Designing a nanobody against a LysR family substrate-binding protein

The starting design is a nanobody (VHH) modelled against the substrate-binding protein of a LysR family transcriptional regulator from Nonomuraea. Nothing here has been made or assayed: all structures and binding effects are computed predictions.

Target: MRFADEFLAVVPRRHPLAGRDRAGLAELVEAGVADPGGTCGPLLAEGFEAHGVEWRPAHVVRDVATVLAMADAGITAGVVPAIAAPRPAPPGVVLLPLDPPLHRTVYIRYRSGDDRAALLAEHLAAR

Starting nanobody: QVQLQESGGGLVQPGGSLRLSCAASGTTLGNNAAGWYRQAPGKERELVASIFRSGKTDYAESVEGRFTISRDNVKNTLYLQMNSLKPEDTAMYYCRDYATNSWGQGTQVTVSS

Structure prediction before any mutation:
């Protein structure tokens, strides 16, 4: 099974983009951005560069939780997959769609008849 | 090493003007976003004005129309022109280079009659 997942900007409340409806790709990089690492890094680089924006993160970290914690503390903005974003967002940040949007394809493999994996896939896709 | 040095603060009467400067070294202000923040005693530090590489500017609602952020890329210096100053503008003013998360030491602006 596969589905599309959107990338979101995680923006500290005291940040120049915090009052916007969307986070522009170039402006986000100019204001400093954290990369959650892993499989997200190459996808973000590809997505930003496809829109004419050099991907040059100010921080490269190991996971989404670290990006969220840094942003909540006011250290940096970041980019995370929407599926990994907490609801509600931490009190020190806002979550903004990117402009233009960037997506990734998420793959879930399971054996025919494994209802637990199918239910999980439907839950993640519905988020 | 990144260094940001603010200057131009002082004591001024209501309705007066000041121009703040932020000289940068170890970073190129024109390549990234930069901004001015302020912190009054007992209050949280707040964003006052920002400027992006394109020259696009944003202002806090409380200062829009009175303050102007600008940048001289040759001098690597960020400016804040503050007109029609009010007692509420009294604060320590800091410049910030966002990409390096660098702050200056601050310059005091005091507006009192």
């Amino acid at each position: 099974m596969r589905f599309a997942d959107e990338f979101l900007a995680v923006v500290p409340r005291r940040h120049p983009l915090a009052g916007r409806d969307r986070a522009g790709l170039a402006e986000l990089v100019e204001a400093g951005v954290a990369d959650p690492g892993g499989t997200c890094g190459p996808l973000l680089a590809e997505g930003f560069e496809a829109h004419g924006v050099e991907w040059r993160p100010a921080h490269v970290v190991r996971d989404v939780a670290t990006v969220l914690a840094m942003a909540d503390a006011g250290i940096t903005a970041g980019v995370v997959p929407a599926i990994a974003a907490p609801r509600p967002a931490p009190p020190g940040v806002v979550l903004l769609p990117l402009d233009p949007p960037l997506h990734r394809t998420v793959y879930i493999r399971y054996r025919s008849g494994d209802d637990r994996a199918a239910l999980l896939a439907e839950h993640l896709a519905a988020r | 090493q990144v260094q940001l040095q603010e200057s131009g603060g002082g004591l001024v009467q209501p309705g007066g003007s000041l121009r703040l400067s932020c000289a940068a070294s170890g970073t190129t202000l024109g390549n990234n976003a930069a901004g001015w923040y302020r912190q009054a005693p007992g209050k949280e530090r707040e964003l006052v004005a920002s400027i992006f590489r394109s020259g696009k500017t944003d202002y806090a609602e409380s200062v829009e129309g009175r303050f102007t952020i600008s940048r001289d890329n040759v001098k690597n210096t960020l400016y804040l022109q503050m007109n029609s100053l009010k007692p509420e503008d009294t604060a320590m003013y800091y410049c910030r280079d966002y990409a390096t998360n660098s702050w200056g030491q601050g310059t005091q602006v005091t507006v009192s009659s």

Numbering runs sequentially along each chain, not by an antibody scheme. The nanobody sits across a target loop (Arg14 to Arg20) and a helix (Glu27 to Ala31). Its Leu47, Ser50, Phe52 and Tyr98 surround target Pro16, while its framework residues Tyr37, Glu44 and Arg45 hold target Arg14. Binder Ala33 and Arg53 hydrogen-bond through their backbones to target Glu30, and binder Lys56 and Asp58 form salt bridges with target Glu27 and Arg20, respectively.

Every edit is to the binder. Each mutant is built from and compared with the incumbent, the best design so far, and its edits are kept only if it takes over.

1. Arg53Ser + Asp58Ser is disfavored by the calculation. In CDR2, Arg53 lies against target Glu30 and Asp58 pairs with target Arg20. Serine is short and uncharged, so it cannot replace that salt bridge. The mutant has no reliable placement on the target, however, and neither edit can be blamed individually.

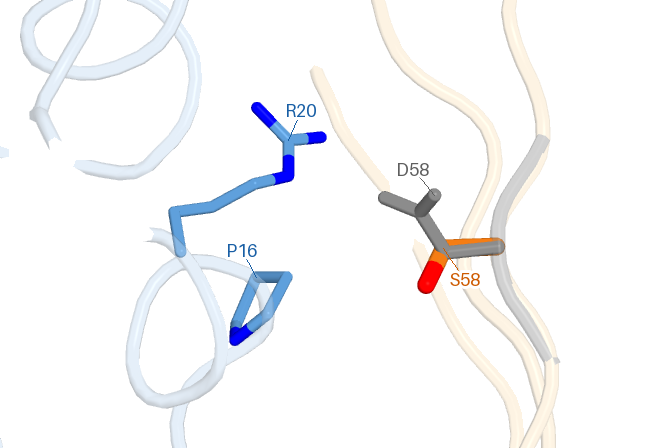
Asp58Ser near target Pro16 and Arg20, overlaid on the incumbent's pose, with the old side chain gray, the new one orange and target residues blue. Here and below, any dashes link polar atoms that lie close in one sampled model; the discussion ignores those that don't recur across predictions.

2. Asn31Ile + Phe52Ile + Asp58Trp + Tyr98Met is predicted to be deleterious. It removes two aromatic rings from around target Pro16, along with the acid that pairs with target Arg20. Rings make good flat partners for proline, so these losses may matter, but the binding mode is too uncertain to tell.

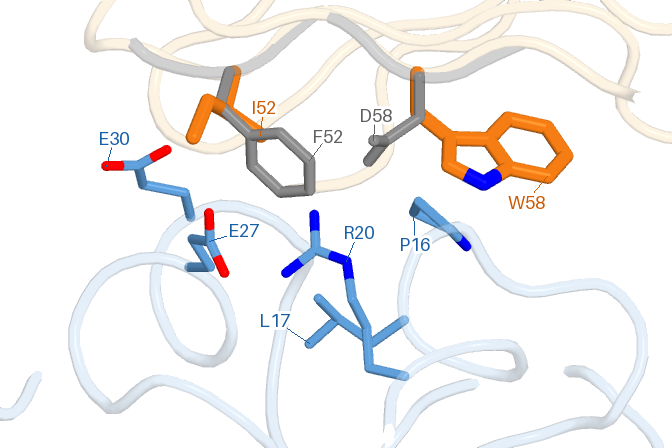
Phe52Ile and Asp58Trp on the incumbent's pose, with target Pro16, Leu17, Arg20, Glu27 and Glu30.

3. Ser50Lys + Phe52Tyr + Arg53Leu + Tyr98Arg is expected to hurt. Ser50 and Tyr98 both touch target Pro16, and their replacements are long and charged. Burying charge against a nonpolar ring is usually costly, which may be why no convincing complex emerges.

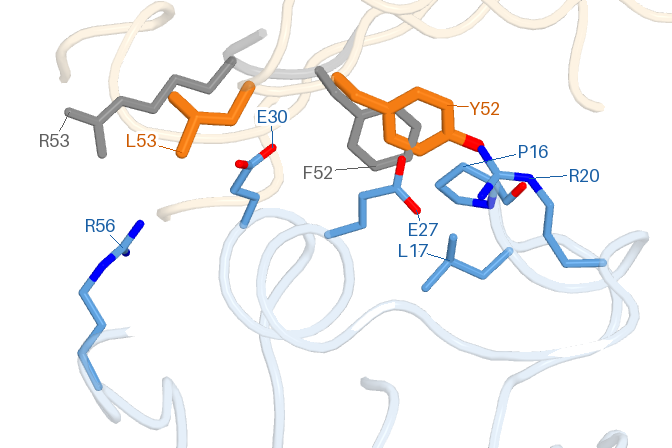
Phe52Tyr and Arg53Leu on the incumbent's pose, with target Pro16, Leu17, Arg20, Glu27, Glu30 and Arg56.

4. The calculation disfavors Asn32Lys + Ala33Leu + Thr57Pro + Ala99Ser. Asn32 in CDR1 hydrogen-bonds to target Arg56, where lysine could be repelled. Thr57 has no lasting target contact, but proline could distort CDR2. With no dependable structure, these possibilities cannot be separated from the effects of the other two edits.

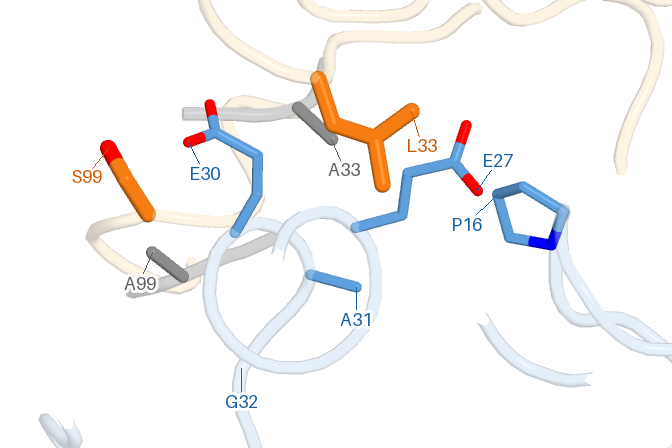
Ala33Leu and Ala99Ser with target Pro16, Glu27, Glu30, Ala31 and Gly32.

5. Ala33Ile + Phe52Tyr is predicted to be deleterious. Both original residues rest on target Glu30, and Ala33 also bonds to its backbone. Isoleucine branches right beside the main chain, and tyrosine adds a hydroxyl to a well-surrounded ring. Either might fit poorly, though the mutant's position is unresolved.

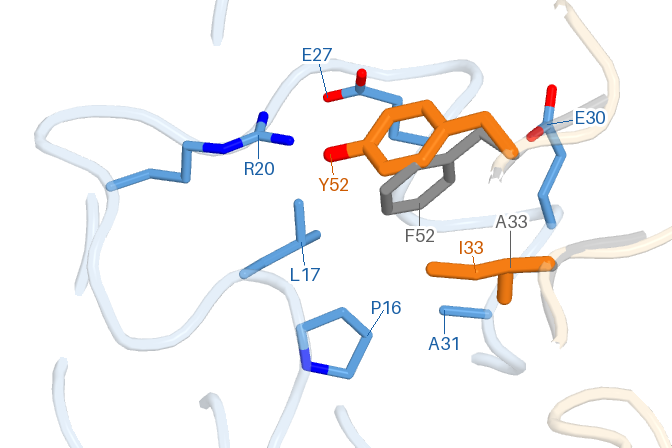
Phe52Tyr and Ala33Ile on the incumbent's pose, with target Pro16, Leu17, Arg20, Glu27, Glu30 and Ala31.

6. Asn31Tyr + Asn32Ile is expected to hurt. Both asparagines hydrogen-bond to target Arg56, Asn31 through its backbone. Greasier side chains may suit this polar edge less well, but the model offers no trustworthy contacts to check that against.

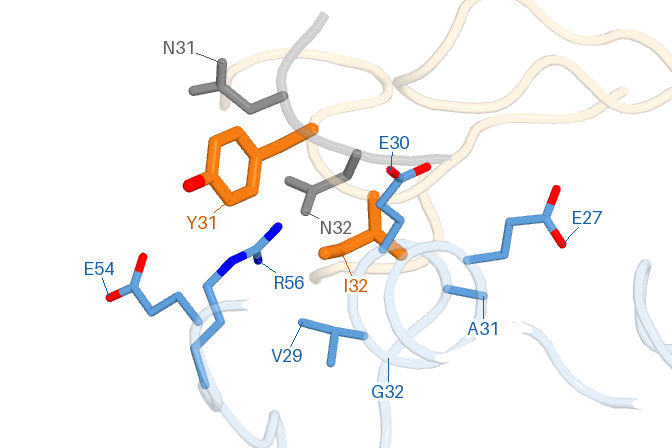
Asn32Ile and Asn31Tyr on the incumbent's pose, near target Glu27, Glu30, Glu54 and Arg56.

7. Lys56Arg + Tyr98Phe is strongly favored by the calculation. Phe98 in CDR3 keeps tyrosine's contacts with target Pro16 and Ala31, and shedding the hydroxyl plausibly suits these nonpolar neighbors. Binder Arg56 gives up lysine's salt bridge to target Glu27 and lies against target Arg20 despite their like charges, as flat guanidinium groups sometimes do. The contacts do not readily explain so large a gain. This mutant becomes the incumbent.

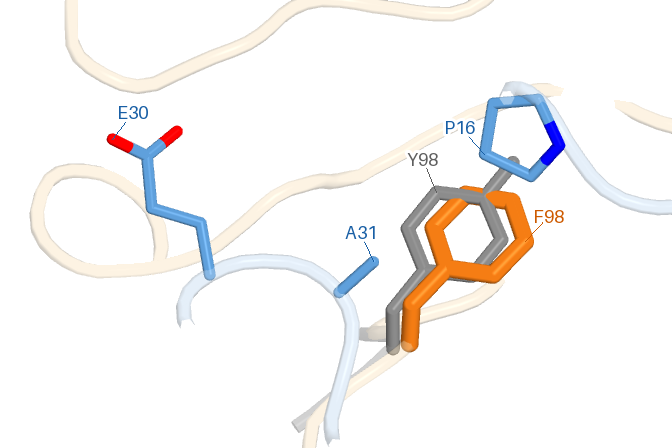
Tyr98Phe with target Pro16, Glu30 and Ala31.

8. Arg53Asn + Arg56Trp is predicted to be strongly deleterious. It strips two positive charges from CDR2, near target Glu27 and Glu30, and puts a bulky ring where arginine meets target Arg20. Lost charge or crowding could be responsible; the docking is too doubtful to decide.

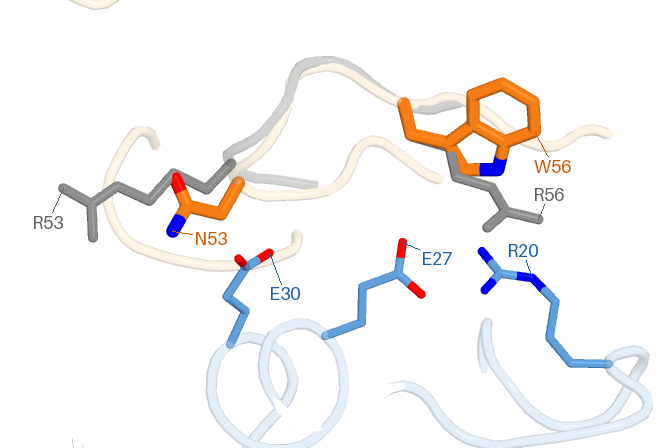
Arg56Trp and Arg53Asn on the incumbent's pose, with target Arg20, Glu27 and Glu30.

9. Ala33Leu + Ala99Arg is expected to help. Leu33 retains alanine's contacts and extends to target Pro16. Where Ala99 only grazed the target, Arg99 hydrogen-bonds to the backbone of target Val29 and Arg56, makes a main-chain bond with Ala31, and lies along Gly32 and Ala58. Binder Phe98 and Asn101 also gain contacts with target His15 and Ile75, respectively.

These gains apparently outweigh the nearby like charge of target Arg56 and the loss of its bonds to binder Asn31 and Asn32. Both edits are kept. Leu33 also appeared in mutant 4, so a disfavored combination need not condemn each of its parts.

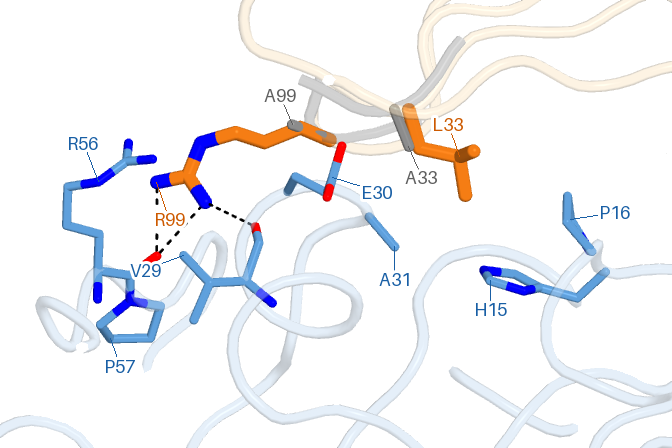
Ala99Arg and Ala33Leu with target His15, Pro16, Val29, Glu30, Ala31, Arg56 and Pro57.

10. The calculation strongly disfavors Leu33Tyr + Ser50Thr + Phe52Tyr + Arg99Ile. Three side chains touching target Pro16 grow at once, and isoleucine cannot donate the side-chain hydrogen bonds of Arg99. Crowding and lost bonds are both plausible, as no credible pose remains.

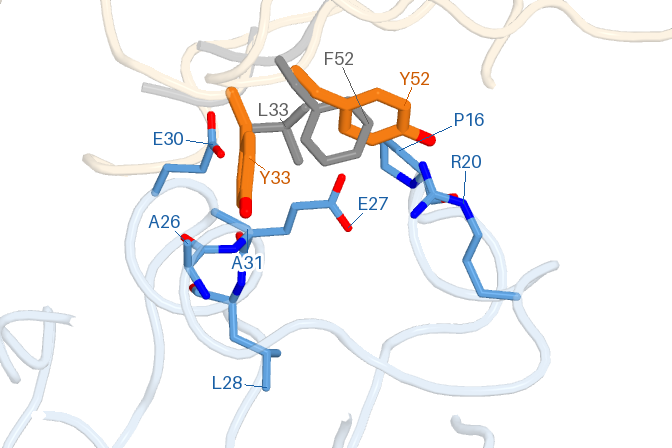
Phe52Tyr and Leu33Tyr on the incumbent's pose, near target Pro16, Arg20, Glu27, Glu30 and Ala31.

11. Asn32His + Phe52Leu is expected to hurt greatly. Asn32 now only brushes target Glu30, whereas Phe52 spans target Pro16, Leu17, Arg20, Glu27 and Glu30. The smaller leucine is thus the likelier culprit, though the mutant's contacts cannot be established.

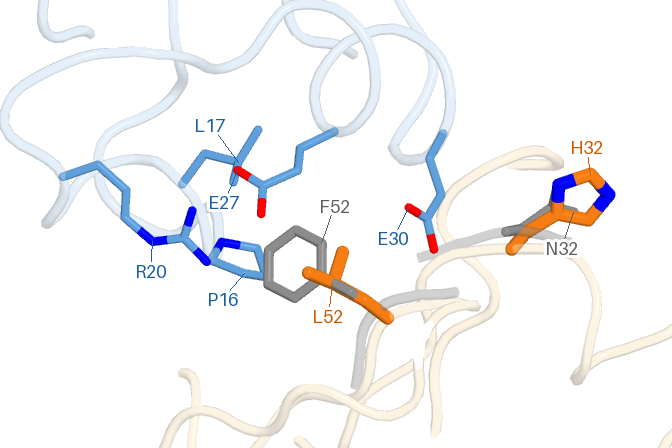
Phe52Leu and Asn32His with target Pro16, Leu17, Arg20, Glu27 and Glu30.

12. Asn32Tyr + Leu33Tyr is predicted to be strongly deleterious. Leu33 fits among target Pro16, Glu30 and Ala31. As in mutant 10, tyrosine here accompanies an ill-defined complex, suggesting that the space is too tight for its ring.

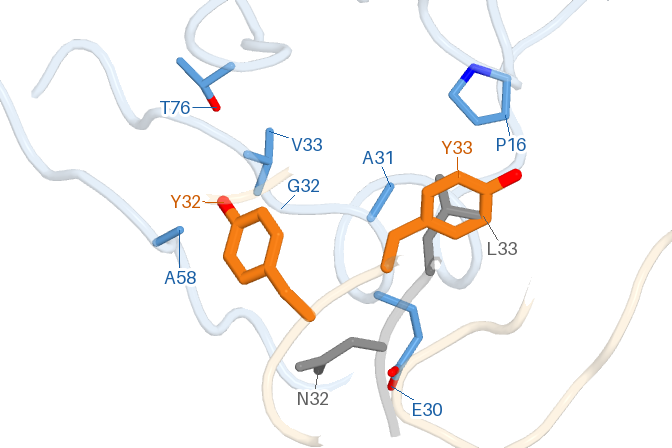
Leu33Tyr and Asn32Tyr near target Pro16, Glu30, Ala31, Gly32 and Ala58.

13. Asn32Gly + Ser50Val is strongly disfavored by the calculation. Glycine may loosen CDR1, and valine adds branched bulk where Ser50 meets target Pro16. The model settles on no clear arrangement, but lysine and threonine at position 50 also came in disfavored mutants, hinting that there is little room.

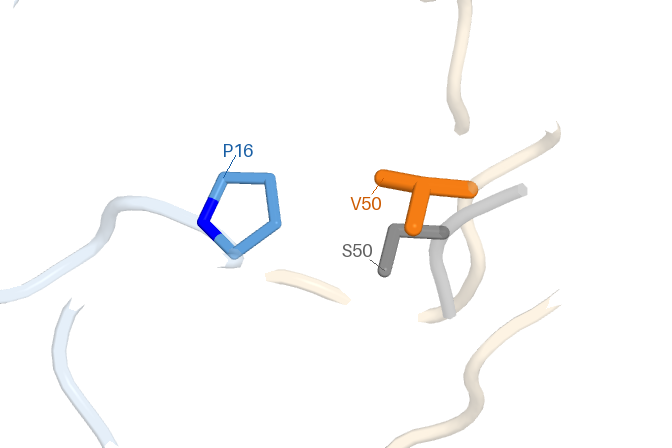
Ser50Val beside target Pro16.

14. Phe52Trp + Arg53Asn is predicted to be beneficial. Trp52 keeps target Leu17, Glu27 and Glu30 and gains Ala31, while letting go of Pro16 and Arg20. Asn53 preserves the backbone bond to target Glu30, adds another hydrogen bond and sits against it. Binder Leu33 still bonds to Glu30, though no longer backbone to backbone.

A closer hold on the helix may explain the gain, and both edits are kept. Since Asn53 works in this setting, suspicion in mutant 8 shifts toward Arg56Trp.

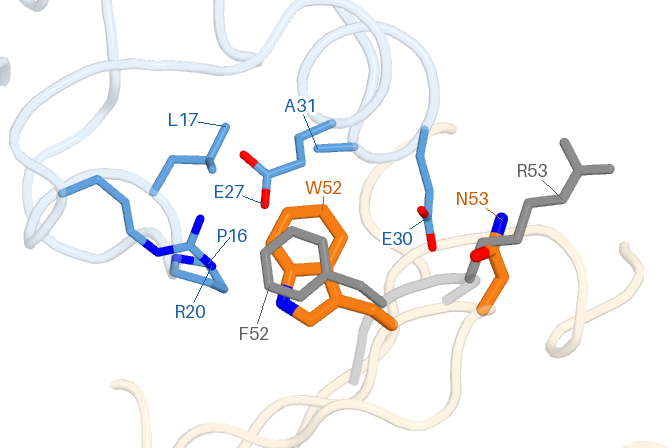
Phe52Trp and Arg53Asn with target Pro16, Leu17, Arg20, Glu27, Glu30 and Ala31.

15. Asp58Gln + Arg99Lys is expected to hurt greatly. Glutamine lacks the charge that pairs with target Arg20. Lysine keeps its charge but lacks the broad, forked head with which Arg99 reaches the backbone of target Val29 and Arg56. Either loss could explain why the binder finds no well-supported position.

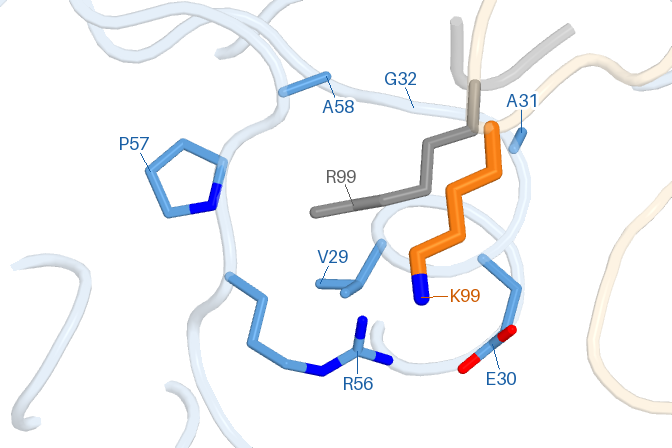
Arg99Lys near target Val29, Glu30, Ala31, Gly32, Arg56, Pro57 and Ala58.

16. The calculation favors Leu29Ile + Asn32Arg + Asn53Ser + Thr100Ser. Binder positions 29 and 100 stay without lasting target contacts, and Arg32 only skims target Glu30. Ser53 makes less contact with Glu30 than asparagine but keeps both hydrogen bonds. Meanwhile, Trp52 picks up target Pro16, and Arg99 adds a bond to the backbone of target Pro57.

The gain may come from these indirect adjustments, and all four edits are kept. That Ser53 is accepted here points toward Asp58Ser as the problem in mutant 1.

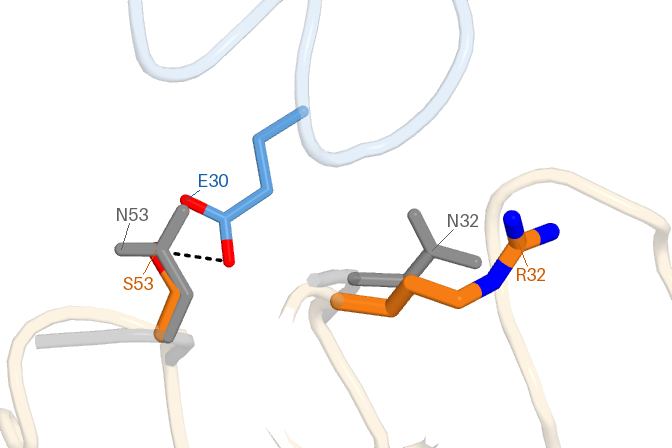
Asn53Ser and Asn32Arg with target Glu30.

Mutant 16 is the best design overall. It has a confidently modelled interface and is predicted to bind far better than the start, carrying Leu29Ile + Asn32Arg + Ala33Leu + Phe52Trp + Arg53Ser + Lys56Arg + Tyr98Phe + Ala99Arg + Thr100Ser.

Final nanobody: QVQLQESGGGLVQPGGSLRLSCAASGTTIGNRLAGWYRQAPGKERELVASIWSSGRTDYAESVEGRFTISRDNVKNTLYLQMNSLKPEDTAMYYCRDFRSNSWGQGTQVTVSS

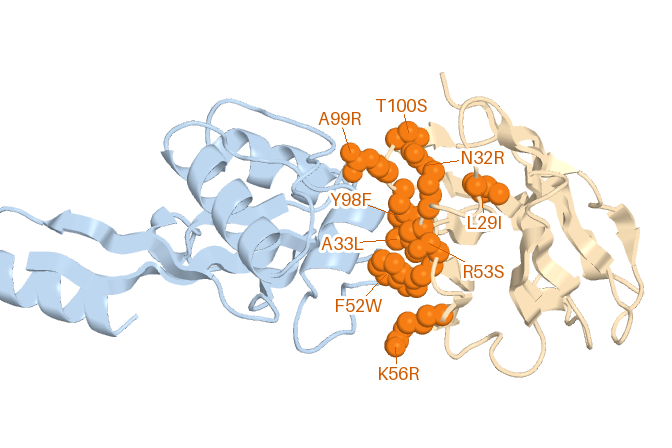
The final complex, with the target pale blue, the binder pale orange and side chains that differ from the start as orange spheres.

What does this target want? The predictions favor nonpolar cover for target Pro16 and its neighbors: leucine at binder position 33, tryptophan at 52 and phenylalanine at 98, with Leu47 and a small Ser50 alongside. Around this core they favor polar anchors: a small hydrogen-bond donor at 53 for target Glu30, aspartate at 58 for target Arg20, and arginine at 99 for the backbone of target Val29, Arg56 and Pro57. Arginine is also favored at binder position 56, for less clear reasons. Binder Tyr37 and Arg45 bond to target Arg14 at both start and finish, and were never varied.

The predictions argue against tyrosine or isoleucine at 33, larger residues at 50, tyrosine or aliphatic residues at 52, tryptophan at 56, and replacing Asp58 or Arg99. Because every mutant combines several edits, these preferences are inferences from patterns, and none is an isolated effect.